Q: The target is a branched-chain amino acid ABC transporter ATP-binding protein, with this sequence: MLEVKNINVAYGKIQVIWDLSLNIGNEVVGIFGPNGAGKTTLINAIVGIVKARSGQITFDGQPIHNLDTHRIARDGIVVVPQNRELFPAMTVKENLRLGASYIPHARGHMEESLEYVYSLFPILKEREKQLAGTMSGGQQRMLVIGRALMSRPKMLILDEPSLGLQPSLVTELFQKLKEIKESGMVILLAEQNVRQGLKVIDRGYVMENGRIALEGSIEQLSKDENIRRAYLGV

The starting minibinder is: MSEIDKVIAKIARLMVRLYILSMLIPNYFRDPESAEGQGLLYLAKKYFGGKSVEELVELRKESKKQLEEAIKRLLELEKEAAQ

Backbone model:
């Protein structure tokens, strides 16, 4: 599905990503690492906000590393950024419909997509006429994800979706991400919460200082001595 | 180009602008002294003509308002077309 081959990414003279490679099949892949490891910069390179100085990025066999963000979004790569962009004076339903309204193929399936999102997040249906700004922080996080799903993505990228949530809400969020995985969605999950991420992903990468430090299955990541010490509290 | 198509195009442009601002400005503020934080600020200024951080924050707010207005206009046009 996605191939990243030996990319180097800089902002002006500040290089953040160094000779990085990864791939994502029809699966859920985690990319873990601390704040500042370069996860957001990697996402920015994938979706064309910044162009890699070297290397290649392909999606469904087509080069995307020189395409602008508008084109990559039309190709079906959708990002939920760390900072939520909800319209608090619009209803829950209006926020959801926005996700499909400006994408022709998604607009034609509006009601089907809405039914799917409501099946995943029943609270959103219960409160569809409520203003988004009056929802709890956890409910707003689910609303942003639901809006992204309305666009009918081929690949969903989640940039630290648990950031700032209380532990019980983090658990609920990851349970919902597992449901989205079970529906067959291709996901890149960028996270610092390795413990919860391992419950959802198929395999993962650990980023450090703009490089891939480790790649492995859930089993390999769970048993890695450095990951256990750094992230799992053992 | 129909009025609906014009509004959809405006929504698409505003969505991309908001997306870029949301990937750059909040992440800059999380760690402004880091290499990545300084890089994100550099990129935001390059995208938006050298605006200050304060101006970029205001541009994001203005873009949200414009997008909300465009969405409401689209909903109005869709309702009229269904009559």
């Amino acid at each position: 599905m996605l191939e990243v081959k030996n990319i180097n990414v800089a902002y002006g003279k500040i290089q953040v990503i160094w000779d990085l490679s990864l791939n994502i099949g029809n699966e859920v892949v985690g990319i873990f690492g601390p704040n500042g490891a370069g996860k957001t910069t990697l996402i920015n390179a994938i979706v064309g906000i910044v162009k890699a100085r070297s290397g290649q990025i392909t999606f469904d066999g087509q080069p995307i590393h020189n395409l602008d963000t508008h084109r990559i979004a039309r190709d079906g790569i959708v990002v939920v950024p760390q900072n939520r962009e909800l319209f608090p004076a619009m209803t829950v339903k209006e926020n959801l419909r926005l996700g499909a309204s400006y994408i022709p193929h998604a607009r034609g399936h509006m009601e089907e997509s809405l039914e799917y999102v409501y099946s995943l997040f029943p609270i959103l249906k219960e409160r569809e006429k409520q203003l988004a700004g009056t929802m709890s922080g956890g409910q707003q996080r689910m609303l942003v994800i639901g809006r992204a799903l309305m666009s009918r993505p081929k690949m969903l990228i989640l940039d630290e979706p648990s950031l700032g949530l209380q532990p019980s809400l983090v658990t609920e969020l990851f349970q919902k991400l597992k449901e989205i995985k079970e529906s067959g969605m291709v996901i890149l999950l960028a996270e610092q919460n390795v413990r919860q991420g391992l419950k959802v992903i198929d395999r993962g990468y650990v980023m450090e200082n703009g490089r891939i430090a480790l790649e492995g299955s859930i089993e390999q990541l769970s048993k890695d001595e450095n990951i256990r010490r750094a992230y799992l509290g053992v | 180009m129909s009025e609906i198509d014009k509004v959809i195009a405006k929504i698409a442009r505003l969505m991309v602008r908001l997306y870029i601002l949301s990937m750059l400005i909040p992440n800059y503020f999380r760690d402004p002294e880091s290499a990545e934080g300084q890089g994100l600020l550099y990129l935001a200024k390059k995208y938006f003509g050298g605006k200050s951080v304060e101006e970029l924050v205001e541009l994001r707010k203005e873009s949200k308002k414009q997008l909300e207005e465009a969405i409401k206009r689209l909903l109005e046009l869709e309702k009229e077309a269904a009559q």

A: All structures here, and all verdicts on binding, are computed rather than measured.

Q: Binder Ala12, in helix 1, rests against target Tyr102. What happens to binding in the p.Ala12Ile variant?

A: It likely goes down. Ile12 still meets Tyr102, but binder Ile11 no longer does, so the larger side chain may crowd its neighbours.

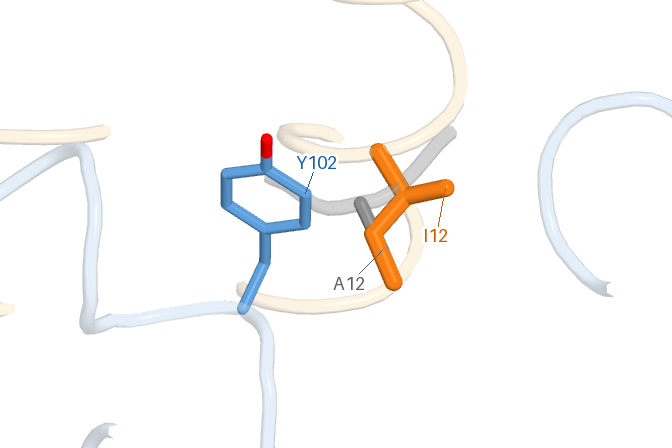
The p.Ala12Ile change beside target Tyr102, with the old side chain gray, the new one orange and target residues blue. These views use one predicted model apiece and draw its polar contacts as dashes; the description keeps to bonds found in a majority of the models.

Q: Binder Leu18 touches target Phe87, binder Ile20 touches target Ile49, and Gly39 in helix 2 grazes target Tyr11 and Ile14. Would ordering p.Leu18Lys + p.Ile20Leu + p.Gly39Glu give me a better binder?

A: No, a far worse one is predicted. Its placement is too uncertain to read contacts from. New charges beside hydrophobic groups may be costly, but no single change can be blamed.

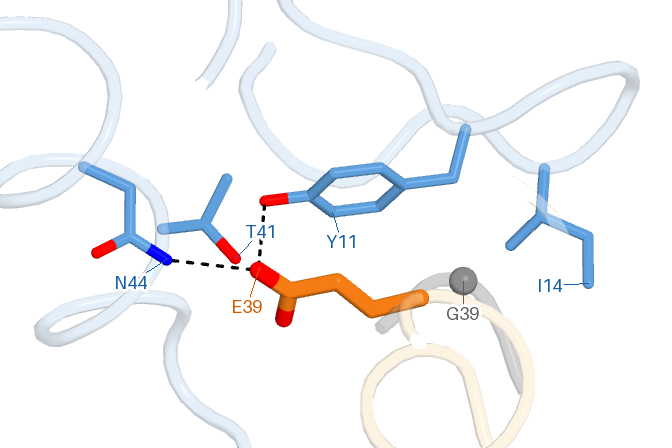
The p.Gly39Glu change near target Tyr11, Ile14, Thr41 and Asn44.

Q: Binder Arg13 skims target His70, while binder Leu18 and Glu68 share target Phe87, with Glu68 also reaching Met90. Does p.Arg13Ala + p.Leu18Val + p.Glu68Lys weaken or strengthen the association?

A: Neither, in the prediction, so the start remains the running best. Ala13 has no lasting contact, Val18 keeps Phe87, and Lys68 touches Met90 and hydrogen-bonds to the target's Ala89 backbone. Neither original charge seems essential.

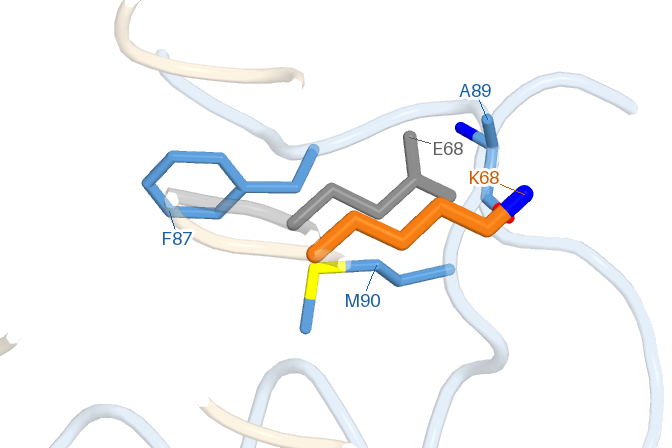
The p.Glu68Lys change with target Phe87, Ala89 and Met90.

Q: Binder Ile71, in helix 3, lies against target Met90 and Leu98. What happens to binding with p.Ile71His?

A: It likely stays put, and the change is not kept. His71 holds Leu98 but loses Met90, suggesting that this position tolerates a more polar ring.

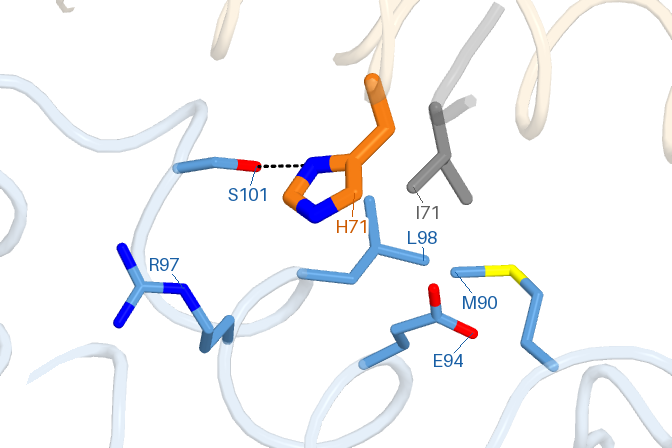
The p.Ile71His change among target Met90, Glu94, Arg97, Leu98 and Ser101.

Q: Binder Met15 contacts target Leu98 and Tyr102, and binder Pro26 contacts target Asn83. Binder Glu36 touches target Val16 and Gly38 and hydrogen-bonds to Thr41. Would p.Met15Phe + p.Pro26Asn + p.Glu36Met give me a better binder?

A: No, it is expected to be much worse. Phe15 keeps the same partners, Asn26 only brushes the target, and Met36 shifts to target Tyr11 and Thr40. Methionine cannot replace the carboxylate's hydrogen bonds to the Thr41 backbone and side chain, a plausible cause that this round does not isolate.

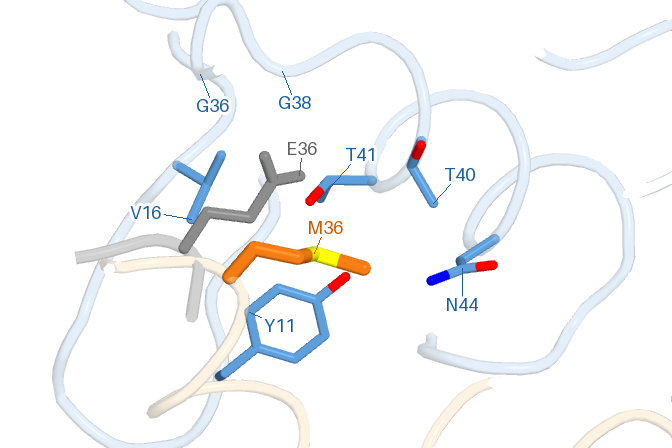
The p.Glu36Met change with target Tyr11, Val16, Gly38, Thr40 and Thr41.

Q: Binder Ile4 grazes target Arg107, and binder Leu40 touches target Tyr11. Binder Arg30 hydrogen-bonds to target Asn35 and Gln82 and forms a salt bridge with Glu160. Does p.Ile4Met + p.Arg30Met + p.Leu40Glu weaken or strengthen the association?

A: It is predicted to weaken it. Met4 stays peripheral, while Met30 and Glu40 have no stable partners. Losing the polar network, the hydrophobic contact or both could explain it.

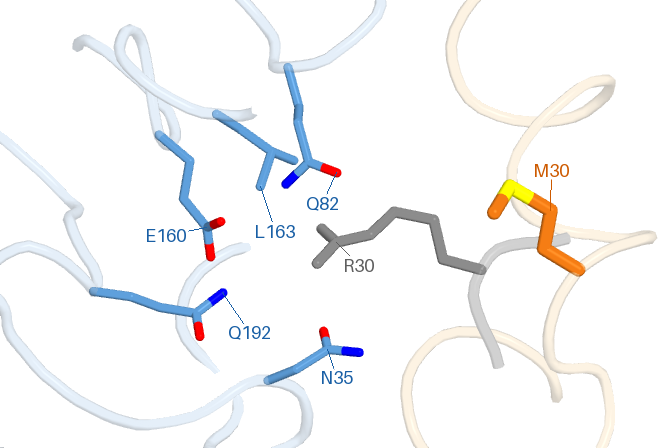
The p.Arg30Met change near target Asn35, Gln82, Glu160 and Leu163.

Q: Binder Glu68 lies along target Phe87 and Met90. What happens to binding with p.Glu68Ile?

A: It likely goes down. Ile68 touches the same residues, so its own contacts don't explain the drop. Since lysine was tolerated alongside other changes, a long, flexible side chain may fit better than a branched one.

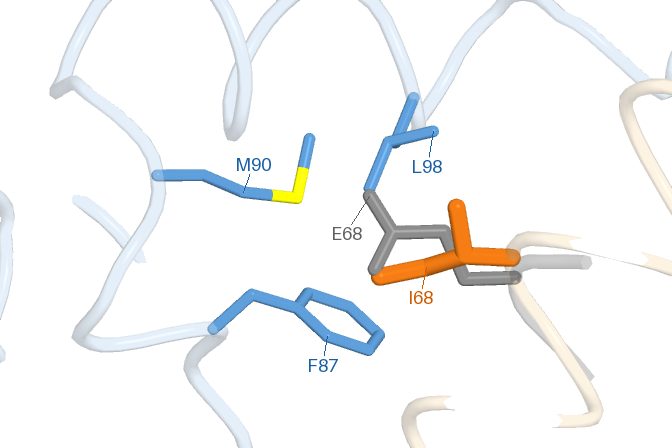
The p.Glu68Ile change by target Phe87, Met90 and Leu98, with the old binder overlaid on the new pose.

Q: Binder Ile11 touches target Tyr102, binder Tyr47 hydrogen-bonds to the target's Ile49 backbone, and binder Leu74 skims target Ser101 and Arg107. Would ordering p.Ile11Thr + p.Tyr47Phe + p.Leu74Tyr give me a better binder?

A: No, a worse one is predicted. Tyr74 settles against Ser101, but Thr11 loses Tyr102, and Phe47, lacking the hydroxyl, loses the backbone bond. Those losses may outweigh the gain.

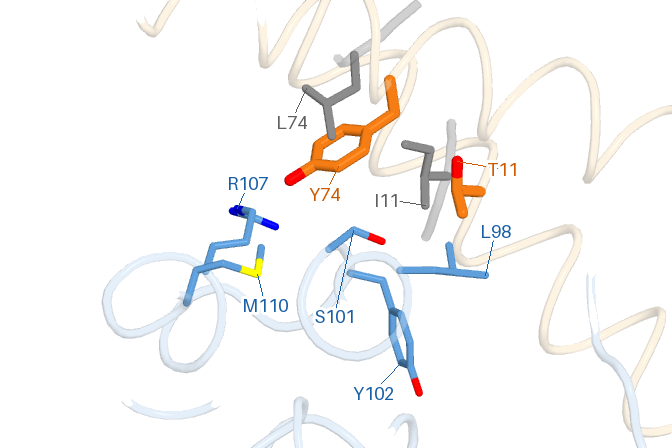
The p.Leu74Tyr + p.Ile11Thr changes near target Leu98, Ser101, Tyr102 and Arg107.

Q: Binder Leu67, in helix 3, sits against target Phe87. Does p.Leu67Ile weaken or strengthen the association?

A: It strengthens the modelled association, and this variant becomes the running best. Ile67 keeps Phe87 and adds target Leu98, while binder Met15 also reaches Phe87. Moving the side chain's branch point probably improves the fit to this hydrophobic patch.

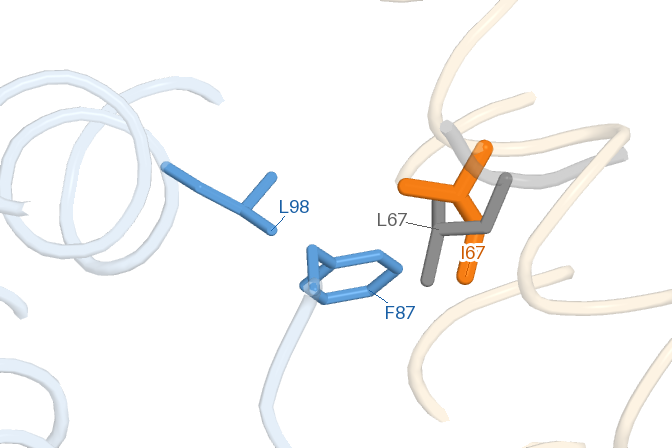
The p.Leu67Ile change with target Phe87 and Leu98.

Q: In that design, binder Met15 touches target Phe87, Leu98 and Tyr102, binder Met23 touches target Thr40 and Pro81, and binder Asn27 grazes target Thr40 and Gln82. What happens to binding with p.Met15Asp + p.Met23Arg + p.Asn27Leu?

A: It likely goes down. Asp15 and Arg23 form salt bridges with target Arg84 and Asp159 respectively, and Leu27 meets Thr40. However, position 15 loses Phe87 and Leu98, and the new pairs may not repay the cost of stripping water from their charges.

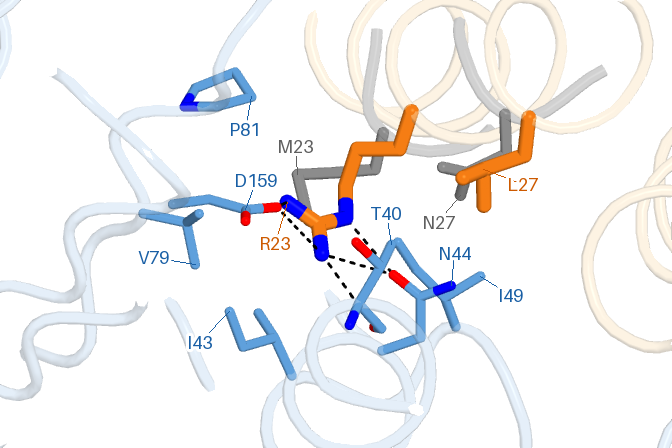
The p.Met23Arg + p.Asn27Leu changes among target Thr40, Ile43, Asn44, Pro81 and Asp159.

Q: Binder Tyr19, in helix 1, leans on target Ile49 and Val79. Would p.Tyr19Arg give me a better binder than I have now?

A: Yes, a better one is predicted, and Arg19 joins Ile67 in the running best. It hydrogen-bonds to the Val79 backbone, touches target Pro81 and pairs with target Glu85, though it sits near the target's like-charged Arg147. Either the polar contacts or removal of the bulky ring could help.

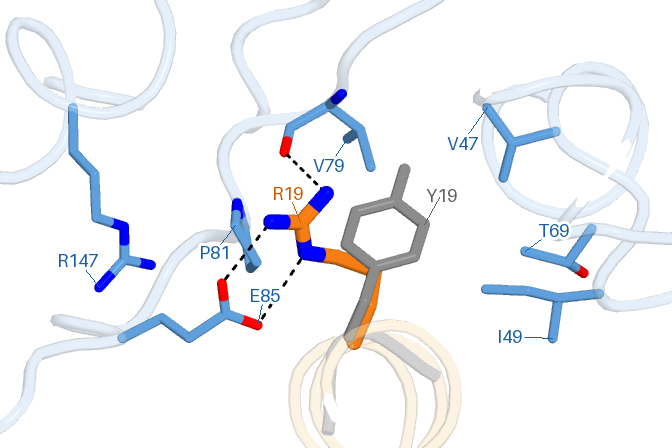
The p.Tyr19Arg change with target Ile49, Val79, Pro81, Glu85 and Arg147.

Q: Binder Arg19 now engages target Val79, Pro81 and Glu85. Does p.Arg19Glu weaken or strengthen the association?

A: It is computed to do neither, so Arg19 stays. Glu19 keeps only its contact with Val79. With opposite charges faring alike, the earlier gain probably owes more to removing tyrosine than to the salt bridge.

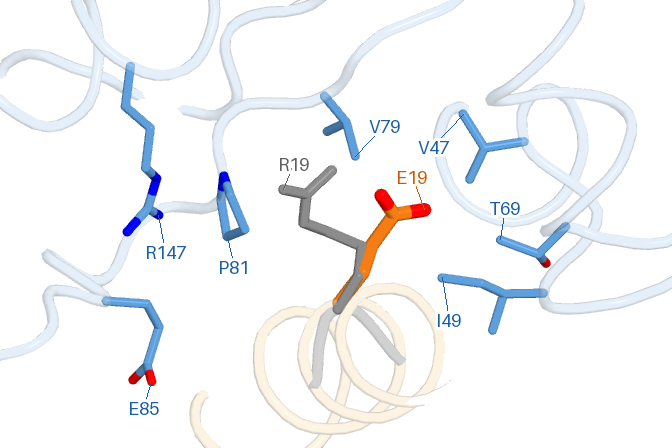
The p.Arg19Glu change with target Val79, Pro81, Glu85 and Arg147.

Q: Binder Arg19 has those same partners, binder Leu24 touches target Ile49, and binder Ile71 touches target Leu98. What happens to binding with p.Arg19Leu + p.Leu24Asn + p.Ile71Phe?

A: It likely goes up, and all three enter the running best. Leu19 nestles against target Ile49 and Val79, Asn24 hydrogen-bonds to target Asn44, and Phe71 spreads across target Met90, Glu94, Arg97, Leu98 and Ser101. Broader hydrophobic cover and the new bond may both help, but the credit cannot be divided.

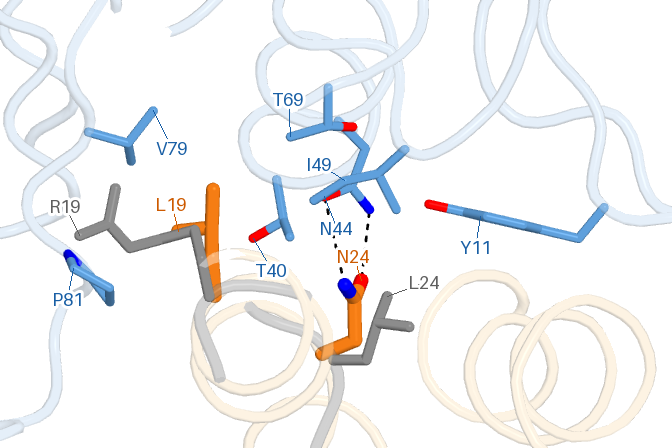
The p.Arg19Leu + p.Leu24Asn changes near target Asn44, Ile49 and Val79.

Q: Binder Ile4, early in helix 1, only brushes target Arg107. Would ordering p.Ile4Tyr give me a better binder?

A: No, an equivalent one is expected, so Ile4 stays. Tyr4 also just skims Arg107, and probably lies too far out for its size to help.

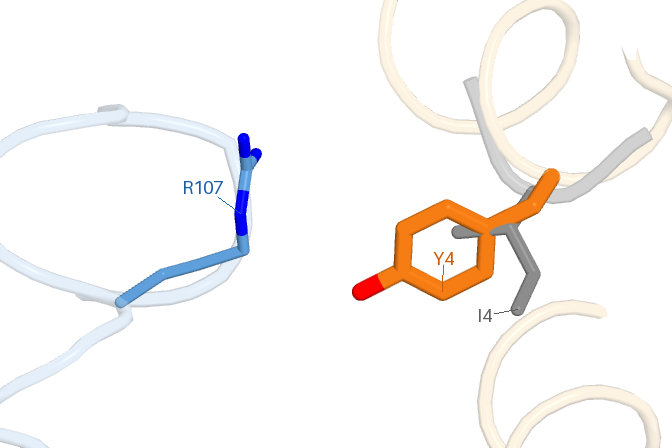
The p.Ile4Tyr change beside target Arg107.

Q: Binder Tyr42, in helix 2, covers target Tyr11 and Gly12. Does p.Tyr42Phe weaken or strengthen the association?

A: Neither, by prediction, and Tyr42 is retained. Phe42 makes the same contacts, which suggests that the ring does the work and the hydroxyl is dispensable.

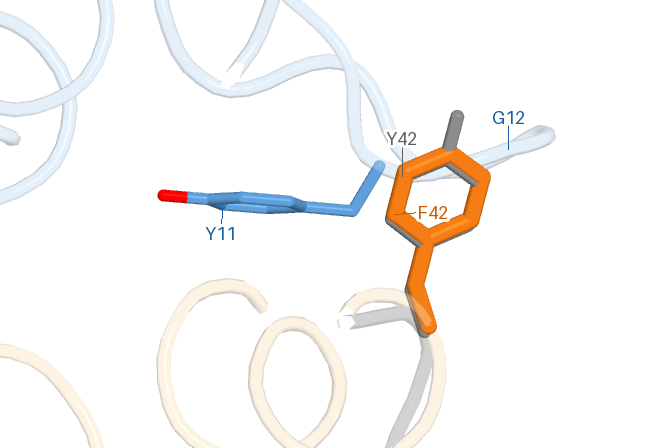
The p.Tyr42Phe change with target Tyr11 and Gly12.

Q: Which design is best overall?

A: The one carrying p.Tyr19Leu + p.Leu24Asn + p.Leu67Ile + p.Ile71Phe. It is predicted to bind far better than the start, with a confidently modelled interface. Its sequence is: MSEIDKVIAKIARLMVRLLILSMNIPNYFRDPESAEGQGLLYLAKKYFGGKSVEELVELRKESKKQIEEAFKRLLELEKEAAQ

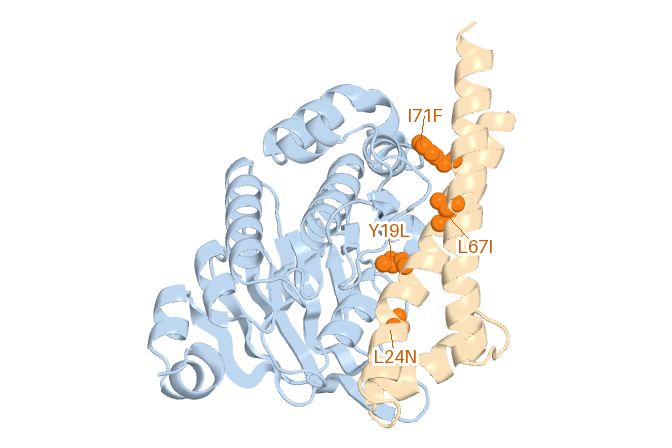
The whole final complex, with the target pale blue, the binder pale orange and side chains that differ from the start as orange spheres.

Q: What does this target want from a binder?

A: The predictions favor well-fitted hydrophobic side chains on two patches. Around target Phe87, Met90, Leu98 and Tyr102, the binder supplies Ile8, Ile11, Met15, Leu18, Ile67 and Phe71, with a small residue at 12. Around target Ile49 and Val79, it supplies Leu19, Ile20, Met23 and Leu43, with position 19 apparently preferring a non-aromatic side chain.

They also favor keeping the binder's polar anchors: Glu36 to target Thr41, Arg30 to target Gln82, Tyr47 to the target's Ile49 backbone and Asn24 to target Asn44, though each was changed only alongside others. Binder positions 4 and 42 look tolerant.

They disfavor isoleucine at binder positions 12 and 68 and, less certainly because the changes were grouped, charges at 15, 18, 23, 39 and 40. An added salt bridge is, on its own, a poor guide to better predicted binding.